Side-Chain Changes in a Minibinder Against a Nitratifractor DUF309 Protein

The target was a DUF309 domain-containing protein from Nitratifractor.

Target sequence: MPRENEDLDGALRAFCHCLSRGEFFEAHEVLEEAWHPLRRRNDPLASPVKGLINAAIAFEHLRRKRPKSRRVAAMAMEGYLKRIRREKRLDAAYELVESLRRSWEI

Starting minibinder sequence: MKKRITDGMTDEEALKEFMDILDDIADEPYSESFKVDTMVIVFDEMFSEEDKKEKLKDLKKKLKSLKKSKNYSKEKYEVVKKIYKTLKKEL

All structures and effects on binding described here were computed, and none was measured.

1. The starting binder served as the first template, and the first design put asparagine in place of its Asp37. This helix 2 residue had formed a hydrogen bond to target His28 while lying near the like charge of target Glu32. The calculation rated the two about equally, and the template was kept. Asn37 bonded to Glu32 instead of His28, so relief from repulsion may have offset the lost bond.

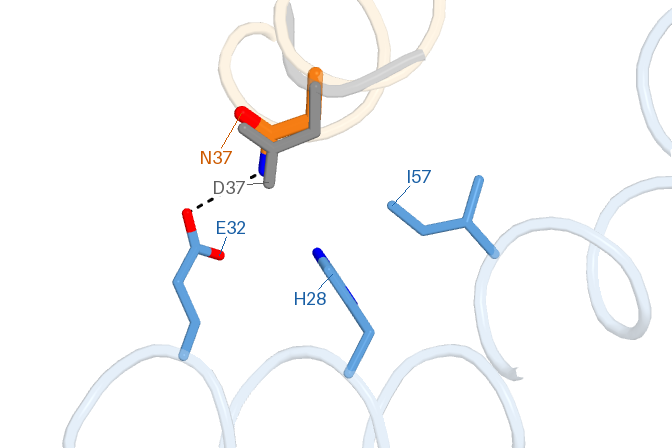
Asparagine (orange) in place of binder Asp37 (gray), with target His28, Glu32 and Ile57 in blue. Dashes in these pictures mark polar contacts in a single prediction; some don't hold up in repeat predictions, and the text doesn't count them.

2. Aspartate was tried in place of Tyr30, a binder loop residue that lay against target Glu60 and Arg64 and hydrogen-bonded to both. Predicted affinity was essentially unchanged, and tyrosine stayed. Asp30 formed salt bridges with target Arg64 and Arg66, but binder Glu17, Asp24 and Glu28 each lost one, suggesting that charge pairs had merely been redistributed.

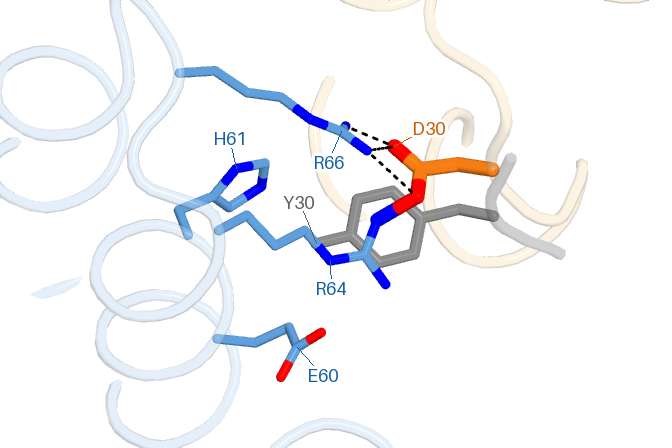
Aspartate in place of Tyr30, with target Glu60, His61, Arg64 and Arg66.

3. In binder helix 1, leucine went in place of Glu17, which had made salt bridges with target Lys68 and Arg71. This design was inferior by the score and was dropped. Leu17 only grazed target Arg71 and Met75, probably too little nonpolar contact to repay the loss of an acid beside this basic patch.

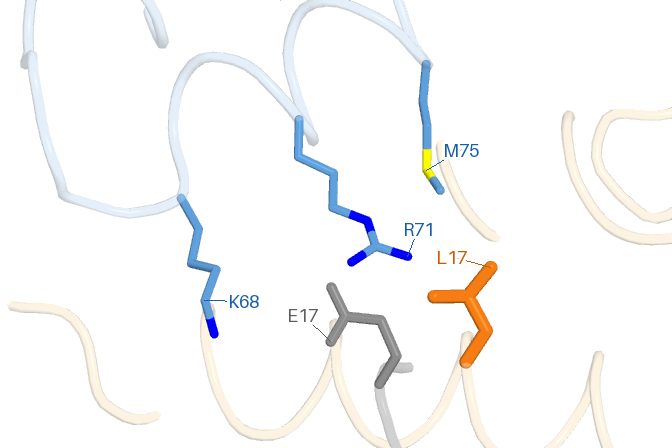
Leucine in place of Glu17, with target Lys68, Arg71 and Met75.

4. The next design had arginine in place of Met46, which rested on target Met75 from binder helix 2. The calculation strongly disfavored it, and methionine was retained. No reliable bound arrangement emerged, so new contacts could not be assigned. A charged group was plausibly a poor partner for the nonpolar Met75.

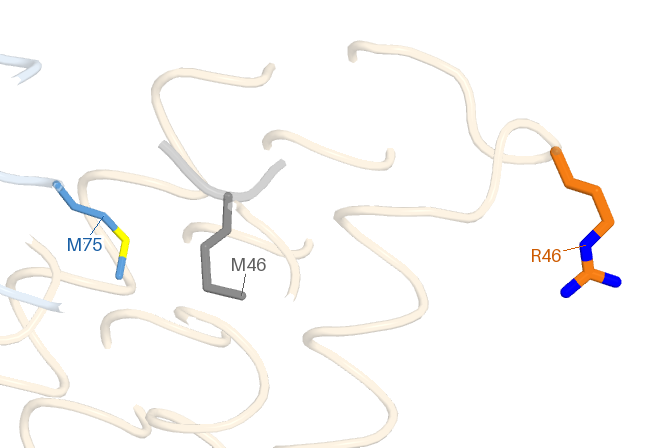
Arginine in place of Met46, superimposed on the template's pose, with target Met75.

5. Two binder changes came together: valine in place of Ile41 and asparagine in place of Glu78. Ile41, in helix 2, had touched target Asn54, Ile57, Met75 and Ala76, whereas the binder's Glu78, in helix 4, had no lasting target contact. The design was superior by the score and became the template, carrying both changes forward. Val41 touched only Ala76, and Asn78 remained unengaged. Elsewhere, binder Glu17 settled against target Lys68, and binder Ser31 gained a hydrogen bond to target Glu29. The smaller valine may have let the binder seat better, although neither change was tested alone.

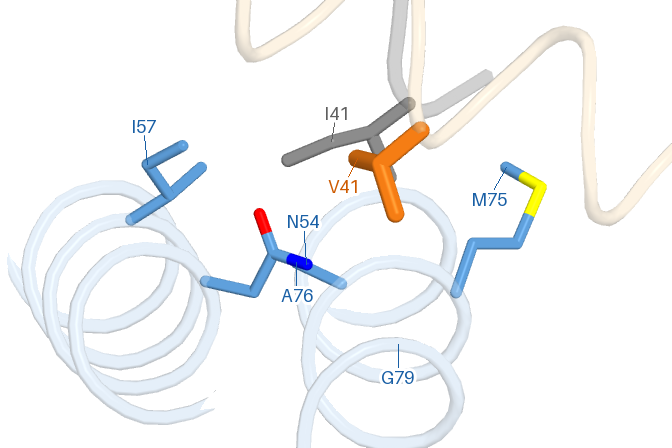
Valine in place of Ile41, with target Asn54, Ile57, Met75, Ala76 and Gly79.

6. Methionine was put in place of binder Glu45, a helix 2 residue that leaned on target Met75 and Glu78 and paired with target Lys82. The score hardly moved, so the template stood. Met45 touched the same residues without the salt bridge, while binder Asp44 took up the pairing with Lys82, which probably compensated.

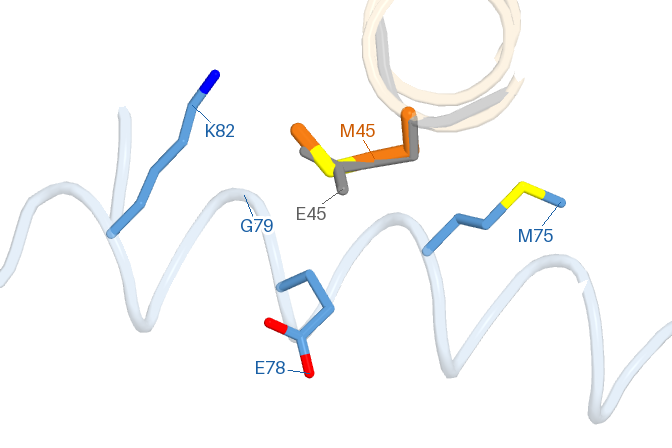
Methionine in place of Glu45, with target Met75, Glu78, Gly79 and Lys82.

7. In the binder's N-terminal loop, proline went in place of Lys2, which had touched target Glu78 and approached the like charge of target Lys82. The calculation showed no clear preference, and the change was not adopted. Pro2 made no persistent contact, so the loss of packing and the loss of repulsion may have cancelled.

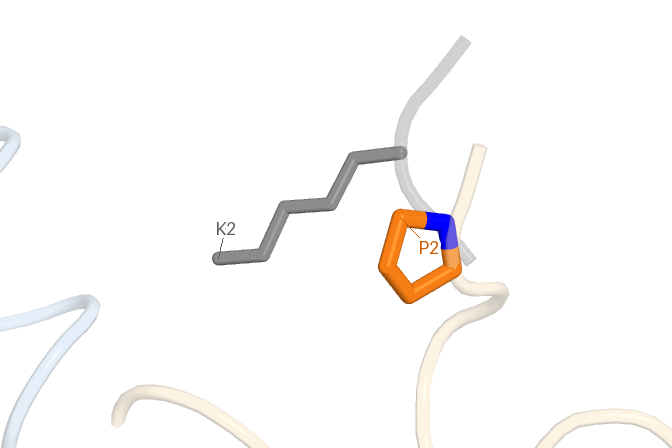
Proline in place of Lys2, with the template overlaid on the new pose and no target residue near enough to draw.

8. This design combined serine in place of Thr38 with tyrosine in place of Val41, both in binder helix 2. Thr38 had packed against and hydrogen-bonded to target His61, and Val41 had touched target Ala76. The pair was expected to reduce affinity greatly and was discarded. Ser38 kept the bond but not the packing, and Tyr41 reached toward target Lys50, Ile53, Asn54 and Ile57. Binder Phe34 lost contact with His61, as did binder Glu45 with target Glu78. The bulky ring may have displaced the helix, though the missing threonine methyl could also have mattered.

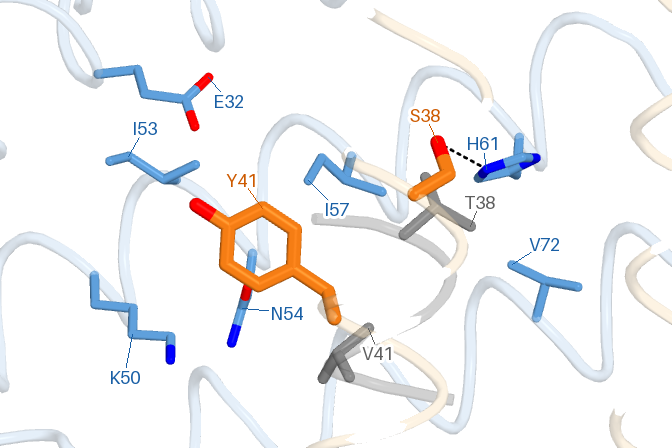
Serine in place of Thr38 and tyrosine in place of Val41, with target residues including Lys50, Ile53, Asn54, Ile57 and His61.

9. Arginine was tried in place of binder Asp37, which in this template paired with target Lys50, bonded to target His28 and lay near target Glu32. The change was disfavored by the calculation and set aside. Arg37 formed a salt bridge with Glu32 and touched target Ile57, but gave up the His28 and Lys50 interactions, and binder Tyr30 and Ser31 came away from target Phe25. Since asparagine had been tolerated earlier, arginine's bulk or positive charge was a likelier cause than the missing acid.

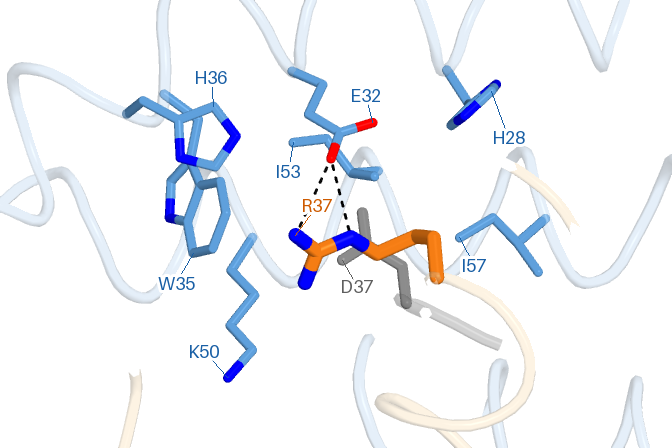
Arginine in place of Asp37, with target residues including His28, Glu32, Lys50 and Ile57.

10. Phenylalanine went in place of Ile5, a binder loop residue that had rested on target Arg71 and Met75. The change was expected to enhance affinity, and this design became the template. Phe5 lay across target Ala74, Met75 and Glu78 and made a backbone hydrogen bond to Arg71, while binder Arg4 gained a salt bridge with target Glu78. The broad nonpolar ring probably anchored the loop against this target helix.

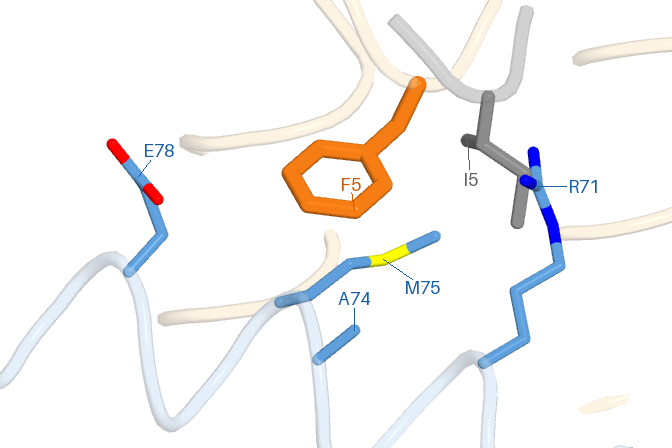
Phenylalanine in place of Ile5, with target Arg71, Ala74, Met75 and Glu78.

11. Binder helix 2 next received arginine in place of Ser33 and methionine in place of Phe34. Ser33 had touched target Glu32, and Phe34 had nestled among target Phe25, His28, Ile57, Glu60 and His61. By the score the design was inferior, and neither change was kept. Arg33 paired with target Glu32 and Glu33, but Met34 did not reach His28, and binder Ser31 lost its bond to target Glu29. A flexible chain may have filled the site less well than a ring, although the two effects could not be separated.

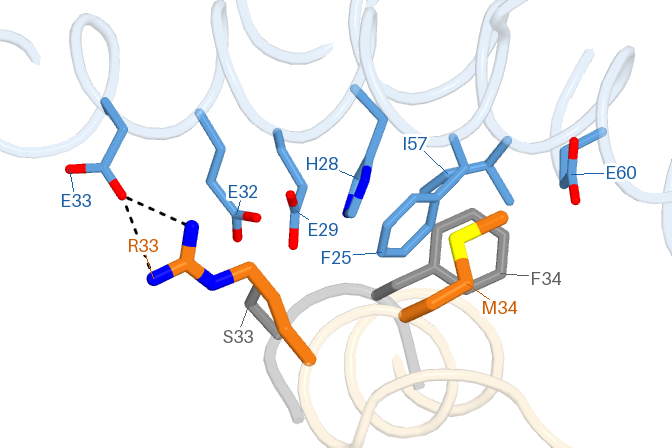
Arginine in place of Ser33 and methionine in place of Phe34, with target residues including Phe25, His28, Glu32 and Glu33.

12. Glutamate was put in place of Asp24, which had formed salt bridges from binder helix 1 to target Arg64 and Arg66. Little effect on affinity was predicted, and aspartate remained. Glu24 paired only with Arg66 but also packed against it, so an acid of either length seemed to serve.

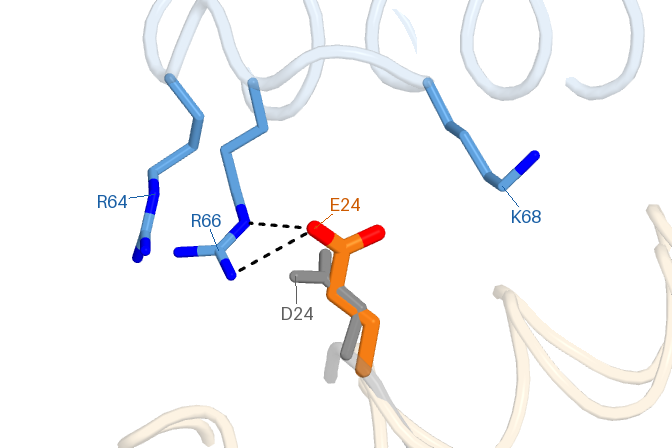
Glutamate in place of Asp24, with target Arg64, Arg66 and Lys68.

13. Tyrosine was tried in place of binder Phe5, whose ring covered target Ala74, Met75 and Glu78. The calculation disfavored this design, leaving the template as it was. Tyr5 touched target Arg71 and Met75 without the backbone hydrogen bond, and binder Arg4 lost its salt bridge. The added hydroxyl presumably shifted the ring away from the position that had held the loop.

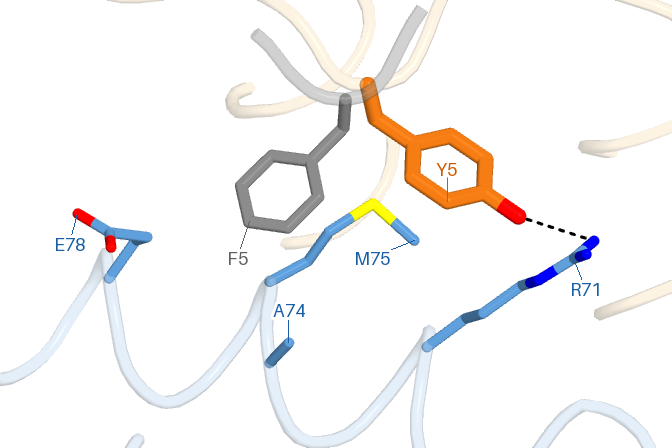
Tyrosine in place of Phe5, with target Arg71, Ala74, Met75 and Glu78.

14. Another design put arginine in place of binder Phe5, which had bonded to target Arg71 and lain on target Ala74, Met75 and Glu78. It was expected to reduce affinity and was not carried forward. Arg5 found no stable partner, and the salt bridges of binder Arg4 and Asp37 disappeared. A positive side chain was probably ill suited to a largely nonpolar patch beside Arg71.

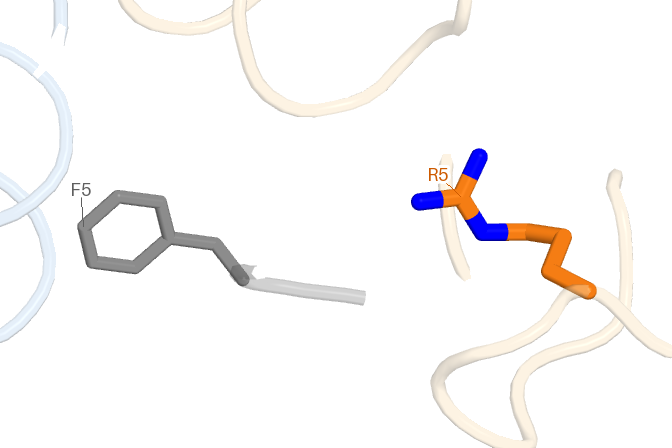
Arginine in place of Phe5, with the template overlaid on the new pose and no target residue within drawing range.

15. In binder helix 1, arginine went in place of Ile25, which had only brushed target His61. The design was comparable by the score, and isoleucine stayed. Arg25 packed against His61 and hydrogen-bonded to the backbone of target Pro67, but sat near the like charge of target Arg66. Binder Asp24 lost its salt bridges, and binder Glu28 switched from target Arg64 to Arg66, so gains and losses apparently balanced.

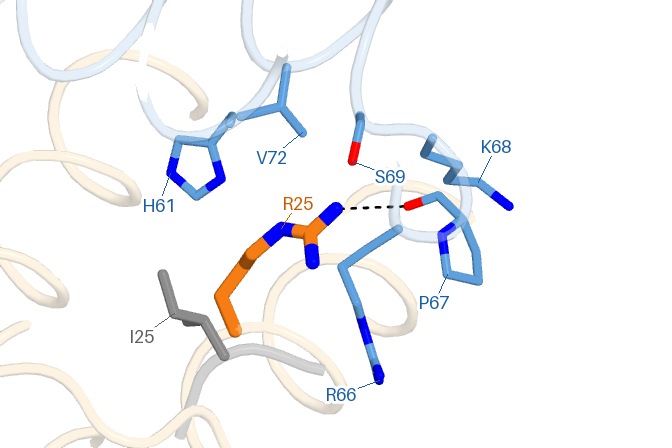
Arginine in place of Ile25, with target residues including His61, Arg66 and Pro67.

16. Asparagine in place of binder Phe5 was combined with glycine in place of binder Ser33. The former had engaged target Arg71, Ala74, Met75 and Glu78 through Phe5's packing and backbone bond, while Ser33 had touched target Glu32. The design was far inferior by the score and was rejected. Neither new residue held a target contact, and binder Tyr30 and Ser31 left target Phe25. Loss of the ring probably contributed, as in the other replacements of Phe5, and glycine may also have loosened helix 2.

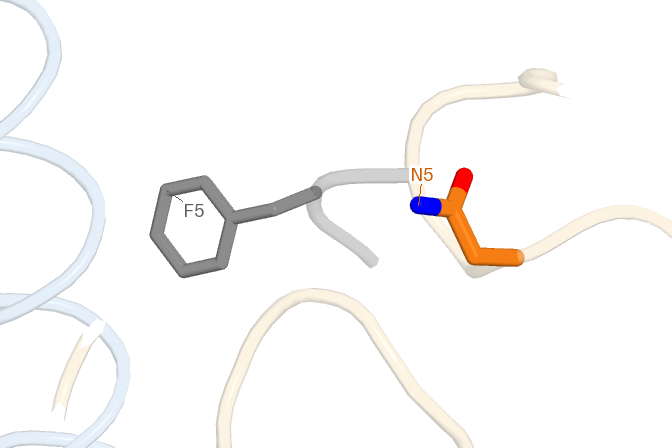
Asparagine in place of Phe5, with the template overlaid on the new pose and no target residue close enough to show.

The best design overall was the tenth, which the calculation strongly favored over the starting binder. It carried phenylalanine in place of Ile5, valine in place of Ile41 and asparagine in place of the binder's Glu78.

Final sequence: MKKRFTDGMTDEEALKEFMDILDDIADEPYSESFKVDTMVVVFDEMFSEEDKKEKLKDLKKKLKSLKKSKNYSKEKYNVVKKIYKTLKKEL

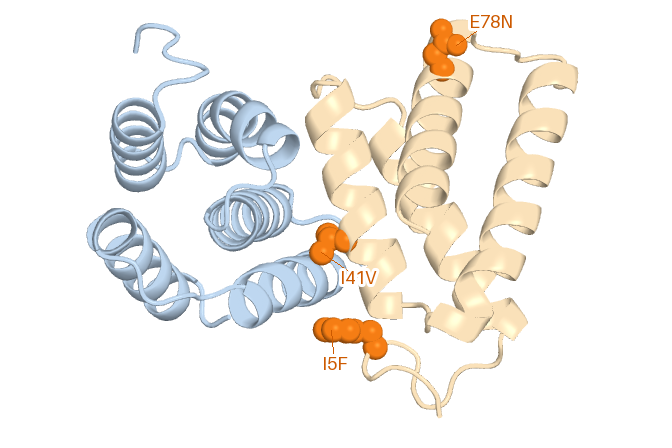
The final complex, with the target pale blue, the binder pale orange and the changed side chains as orange spheres.

Against this target, the predictions favored nonpolar anchors bordered by charge pairs. Phenylalanine was the best residue tried at binder position 5, against target Ala74, Met75 and Glu78. Along binder helix 2, the favored arrangement had Phe34 among target Phe25, His28 and Ile57, Thr38 on target His61, a compact Val41 on target Ala76, and nonpolar Val42 and Met46 on Met75. Positions 34, 38 and 41 were tested only in paired changes, however, and position 42 not at all. Acids at binder positions 17, 24 and 28 matched the target's basic stretch of Arg64, Arg66, Lys68 and Arg71, with the clearest evidence for Glu17.

The predictions argued against tyrosine or arginine at binder position 5, leucine at 17, arginine at 37 or 46 and, less certainly, a bulky ring at 41 or loss of the ring at 34. New salt bridges brought no predicted gain where they came at the expense of existing contacts.